Refining a minibinder against a DUF192 domain protein

The target is a DUF192 domain-containing protein from Actinomycetes: MARWRDGHGTLTVHRPGGEVCVPVELAVSYRARTRGLLGRDAVQGALLLSPAASVHTFGMRMAIDVAYLDRSLRVLAVRTMAPGRLGLPRLRSRHVLEAGAGVMAGWGLVAGVSVSVG

The starting design is a 93-residue helical minibinder: MEKAREVYESLSEEEREEFAKKIRELKKIIAKMPYGRITLKTFVELVRKLTDGNFEEAEKFLYSLAYNLEQRGLFDPEQEEFVEKVIEELKKQ

Co-folded model of the target and the binder:
């Protein structure tokens, strides 16, 4: 069940040392989820793909960071993915975040951390 | 992960090349799908098609894929659980 629409918002990372807020683009329509970051030179902040349980980097020219999120918006895993790679589904994943390679660590996105979208 | 390495290492060079081609074919198919479309059931159907309904070949293919992903840091226990579920579903055929 999608409660979001394609568009822009703010991703809040609820880490132990305080909150980090970054811009987030929401991709929830069929077309937006098919496109992902394909064809983009850069994304400011994060891209949220929902629903999604897997991710790939086919056709991308640059590495990205990806985070798998469960139904409650908790991080299941964070990975850096080179182009041409497949991230297999995780049975509990309901959303995927994408960002520039190396960026998610700076936001404190690690397994167990919760996020919110506003 | 140890199982994926064992299966991969048991394959002939010809089998490894054949499964590398199937991995590339799988990637082409997935590249055309929206991210929410890759479910357990859909993945089982893709694997069955790629391996012509042959369970033994499907199992070898899956562990070859898992090994490939593990070498890239993209295969962990939660994704191993997914592969095991795919194998369980394939056995029902």

The binder's second helix rests on target F58, and the following loop reaches target Y30, R33, T34 and H56. Binder F43, L69, F75 and F82 cover a nonpolar stretch around target L88 and P89, while binder D76 and E78 pair with target R79, R90 and R92. Residues belong to the binder unless marked as the target's.

All structures and binding outcomes here come from computation, not from measurement.

1. P34V/I38Y/D76N is a far poorer predicted binder than the starting design. No reliable pose emerges, so the cause is uncertain. The changes replace a rigid proline beside target Y30, enlarge the side chain against target P89, and neutralize the partner of target R79 and R90.

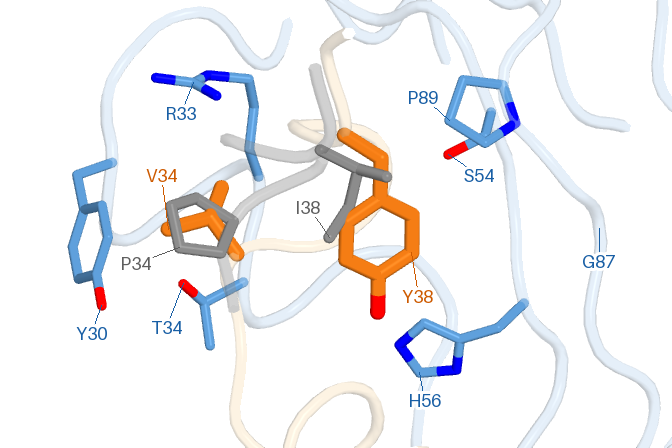
I38Y and P34V near target Y30, T34 and P89, with old side chains gray, new ones orange and target residues blue. The close-ups each come from a single predicted structure, whose polar contacts are dashed; some don't hold up in repeat predictions, and the text doesn't count them.

2. With K32N/Y35F/E78K, predicted affinity decreases sharply, and the binder cannot be placed with confidence. Position 32 only grazes the target in the lead, and F35 keeps its ring. The likelier liability is K78, a positive charge where glutamate pairs with target R90 and R92.

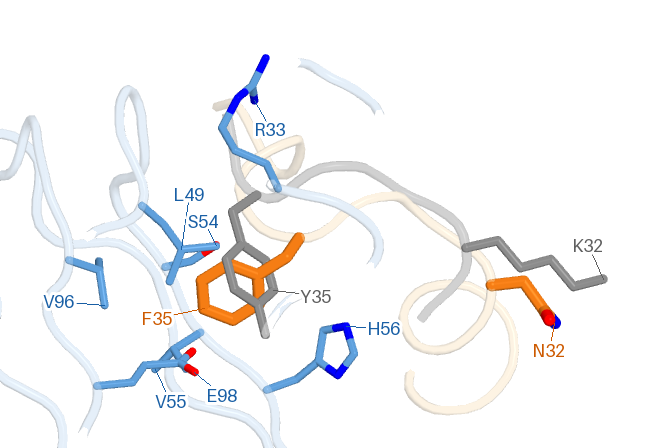
Y35F and K32N with target R33, L49, V55 and H56.

3. K27Y/A31G/L74K is far inferior by the score, with no dependable pose. K27 and A31 both lie against target F58 in the lead, and glycine may weaken their helix. Lysine at 74 could also be repelled by target R79 and R85.

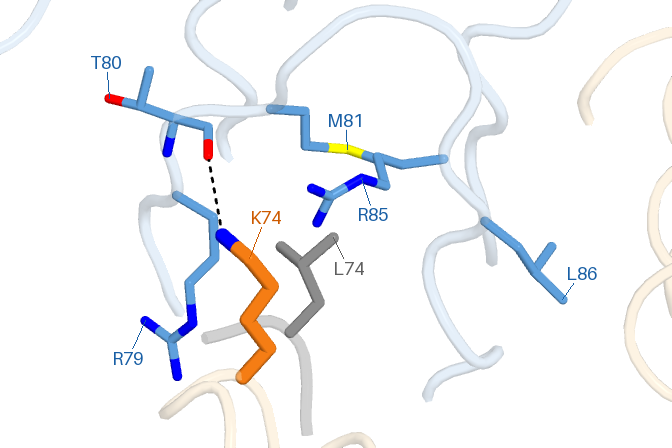
L74K with target R79, M81 and R85.

4. For K27R/Y35W/L69E, predicted binding is greatly reduced. R27 stays on target F58, and E69 gains a salt bridge to target R85. However, the bulkier W35 trades target L49 and A52 for S54, L86 and G87, and neither position 69 nor F43 still leans on target L88. The new charge pair apparently cannot offset this rearrangement.

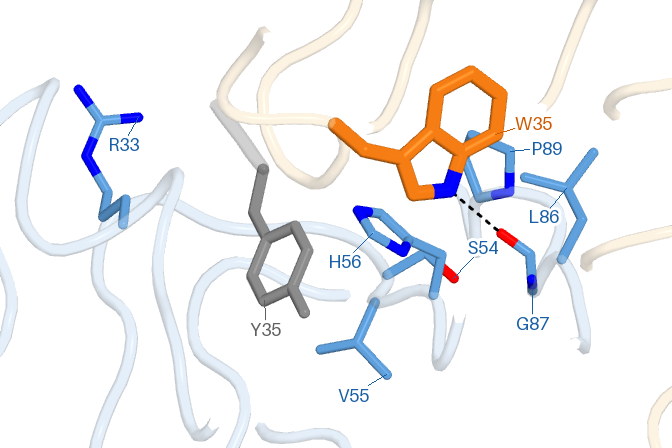
Y35W with target S54, V55, H56 and L86.

5. Y35D/R72K/F82L makes the modelled interface deteriorate badly. D35 loses tyrosine's hydrogen bond to the target H56 backbone and sits near target E98, probably an unfavorable meeting of negative charges. K72 lets go of target R85, while L82 keeps the nonpolar contacts and adds target L88.

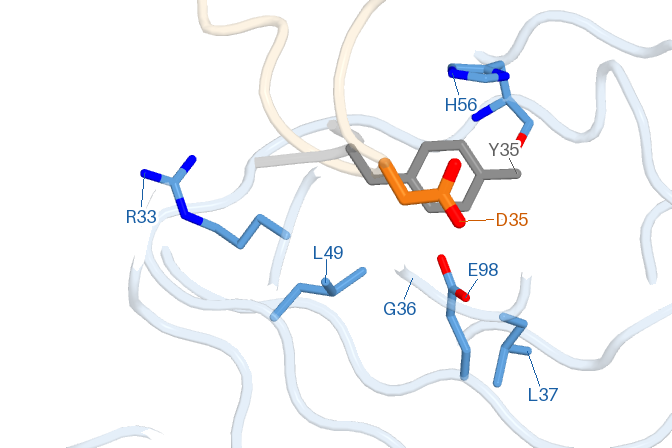
Y35D with target L49, H56 and E98, the old binder overlaid on the new pose.

6. P34D/R72K/D76N yields a much poorer predicted binder whose position is unresolved. As in the first candidate, both the proline against target Y30, R33 and T34 and the charge at 76 are gone, so their effects cannot be separated.

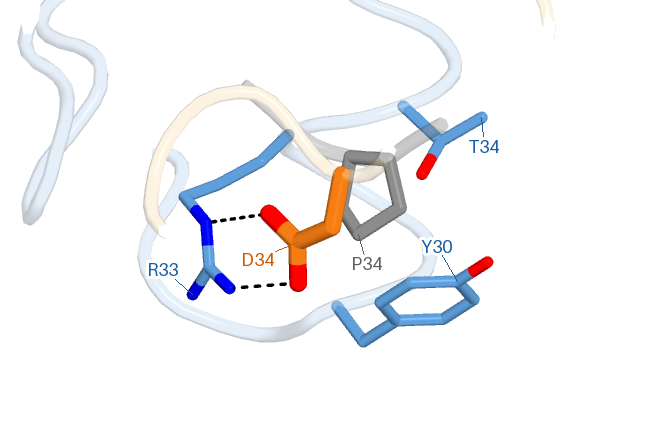
P34D with target Y30, R33 and T34.

7. With Y35Q/E57L/R72E, predicted affinity increases. Arginine at 72 faced a like charge in target R85, whereas glutamate forms a salt bridge with it, a plausible source of the gain. Q35 retains the hydrogen bond to the target H56 backbone and adds a main-chain one to target R33. Position 57 has no lasting contact in either form. All three changes carry forward in the current lead.

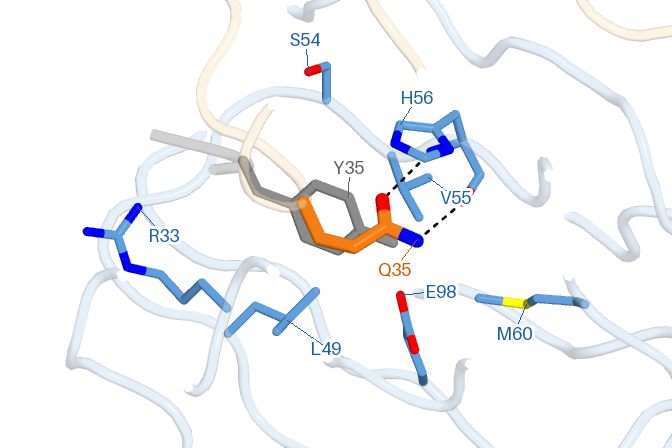
Y35Q with target R33, L49, V55 and H56.

8. I30V/F43Y/D76E is inferior to the current lead by the score. V30 keeps isoleucine's contacts, Y43 adds target P89, and E76 still pairs with target R79 and R90. Elsewhere, I38 leaves target P89 and E78 loses its bridge to target R92, suggesting that even conservative changes can unsettle their neighbors.

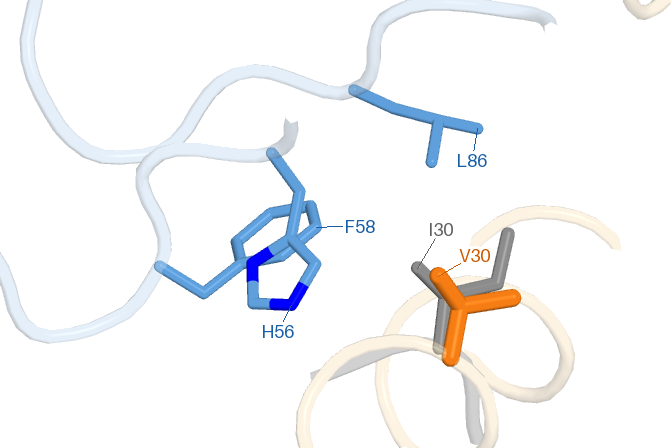
I30V with target H56, F58 and L86.

9. Predicted binding is strongly reduced by A31N/L74A/E78Y. N31 still meets target F58, but the small A74 gives up leucine's contact with target M81 and R85. Y78 lies along target R90 without the charge needed to pair with it or with target R92.

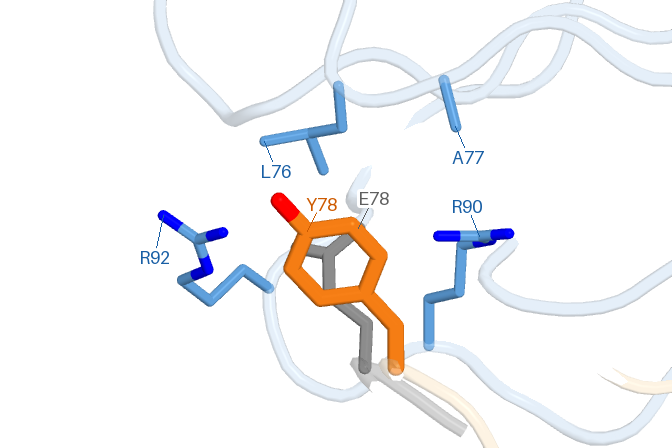
E78Y with target R90 and R92.

10. K27E/Q35L/L65I is a far poorer predicted binder. E27 remains on target F58, and I65 loses only a marginal touch on target L88. L35 drops both the contact with target V55 and the hydrogen bond to the target H56 backbone. These modest differences do not readily explain so large a fall.

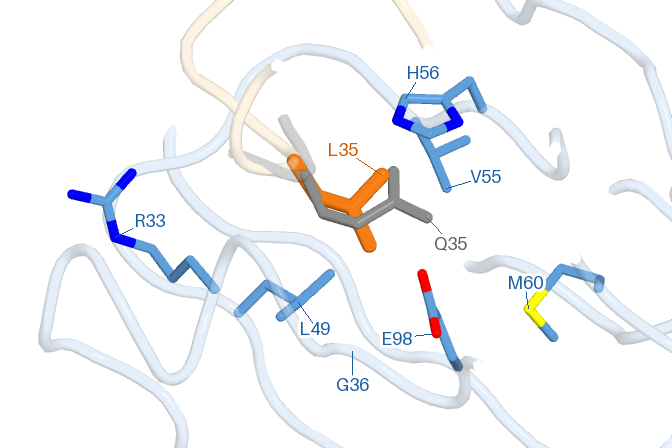
Q35L with target L49, V55 and H56.

11. Under K27E/L69G/F82A, predicted affinity decreases steeply and no trustworthy pose remains. Besides reversing the charge at 27, this strips away L69 and F82, which both cover target L88. Losing that nonpolar bulk could weaken the interface and the binder's own helices.

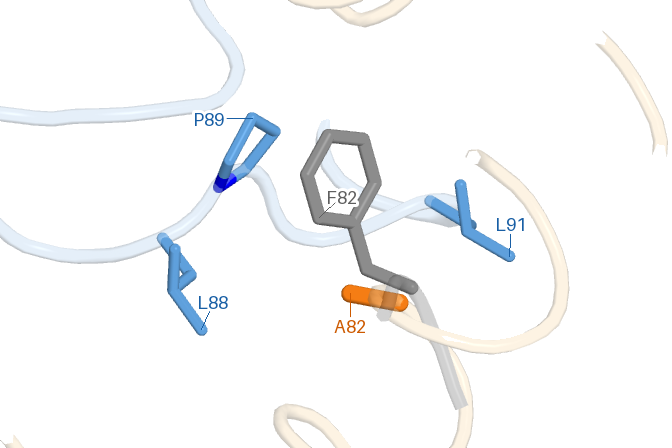
F82A with target L88, P89 and L91.

12. Q35G/G36F/I38L improves the modelled interface. The loop's large side chain moves along by one position: G35 only brushes the target, while F36 settles against target Y30, R33, T34 and A52, taking over some contacts from P34. L38 keeps target P89 and adds S54, and M33 gains a backbone hydrogen bond to target H56. Glycine's flexibility may help the ring fit. This candidate becomes the current lead.

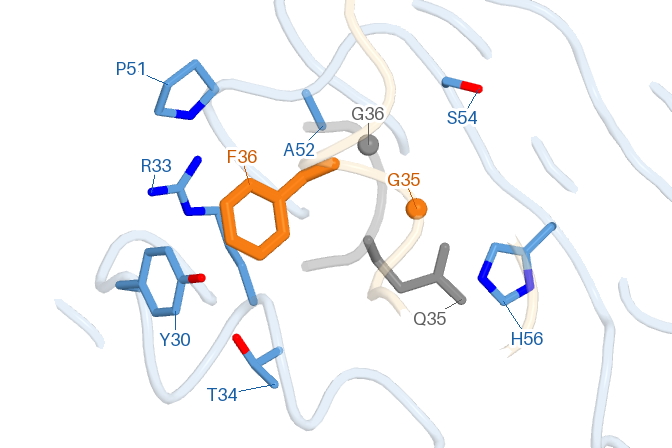
Q35G and G36F with target Y30, R33, T34 and A52.

13. F36G/R37E/Q79W is far inferior by the score. The ring's contacts give way to a main-chain hydrogen bond with target P51, and E37 stays against target Y30. W79 still hydrogen-bonds to the target L88 backbone but no longer rests on target R90.

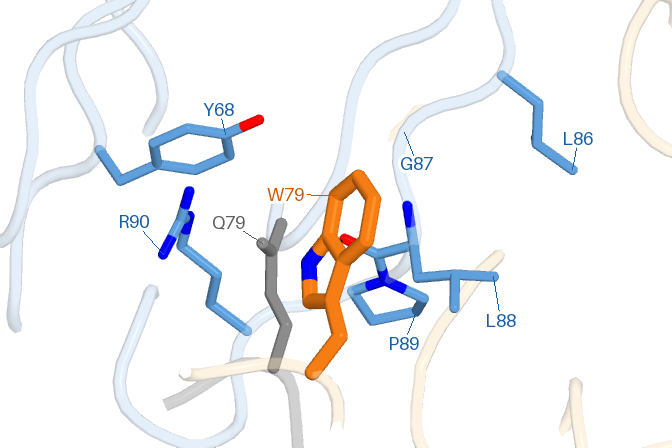
Q79W with target G87, L88 and R90.

14. With F36G/E78S/F82L, predicted binding is again greatly reduced. L82 keeps its contacts and adds target L91, but G36 scarcely reaches the target, and S78 cannot form glutamate's salt bridges. With glycine at both 35 and 36, the loop probably lacks an anchor.

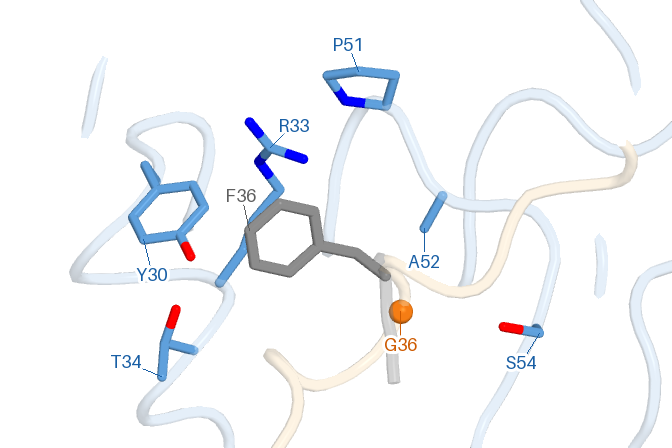
F36G with target Y30, R33, T34 and A52.

15. The modelled interface deteriorates severely with F75H/E78S/Q79W. H75 abandons phenylalanine's contact with target L88, and W79 loses the hydrogen bond to that residue's backbone. S78 hydrogen-bonds to target R90, seemingly a weak substitute for charge pairing.

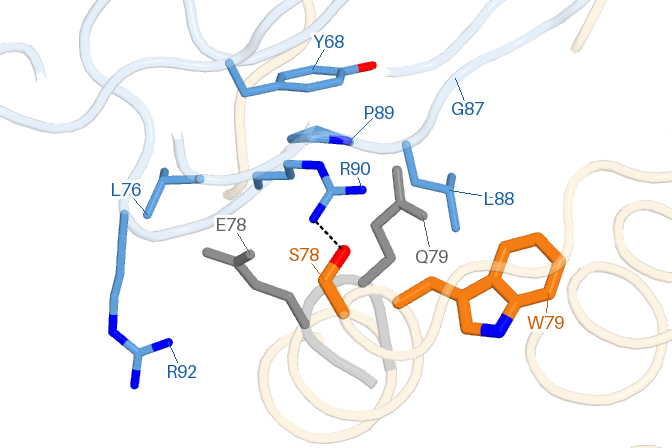
Q79W and E78S with target L88, R90 and R92.

16. L69M/F75E/E78I is a much poorer predicted binder. M69 adds target L86 to its contacts, but E75 leaves target L88, and I78 turns to that leucine in place of target R90 and R92. Swapping the nonpolar and acidic roles of these positions appears to suit neither.

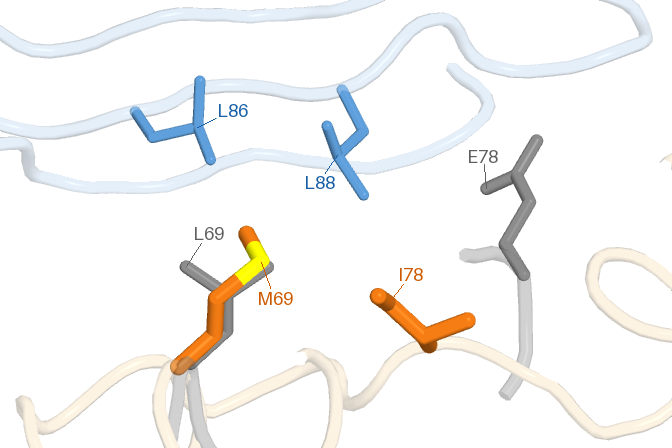
E78I and L69M with target L86 and L88, the old binder overlaid on the new pose.

The best design is candidate 12, which carries Y35G/G36F/I38L/E57L/R72E relative to the start. It is far superior to the starting design by the score, and its interface is confidently predicted.

Its sequence is: MEKAREVYESLSEEEREEFAKKIRELKKIIAKMPGFRLTLKTFVELVRKLTDGNFELAEKFLYSLAYNLEQEGLFDPEQEEFVEKVIEELKKQ

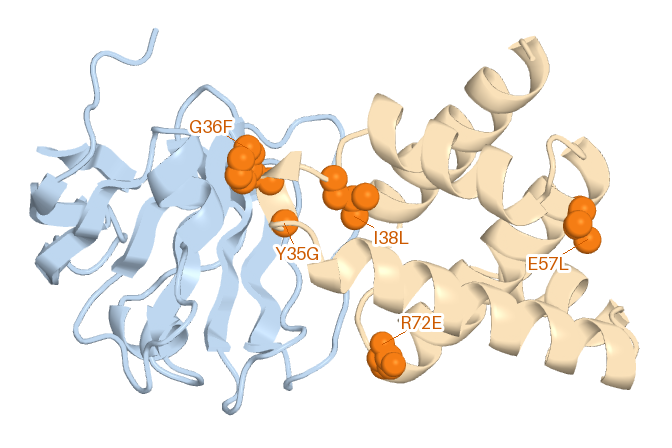
The final complex, with the target pale blue, the binder pale orange and side chains that differ from the start as orange spheres.

Because the changes come in groups, the preferences at single positions are inferences. The predictions favor acidic side chains facing the target's arginines: E72 for target R85, D76 for target R79 and R90, and E78 for target R90 and R92. They favor nonpolar cover of target L88 and P89 by L38, F43, L69, F75 and F82, with Q79 bonding to the target L88 backbone and L74 against target M81. At the other end, they favor an aromatic F36 against target Y30, R33 and T34, preceded by a small G35, while K27, I30 and A31 hold target F58.

The predictions argue against positive charge beside the target's arginines, an acid at 35 near target E98, loss of the acid at 78, and small or polar replacements for the nonpolar residues around target L88. They also disfavor leaving both 35 and 36 without a side chain.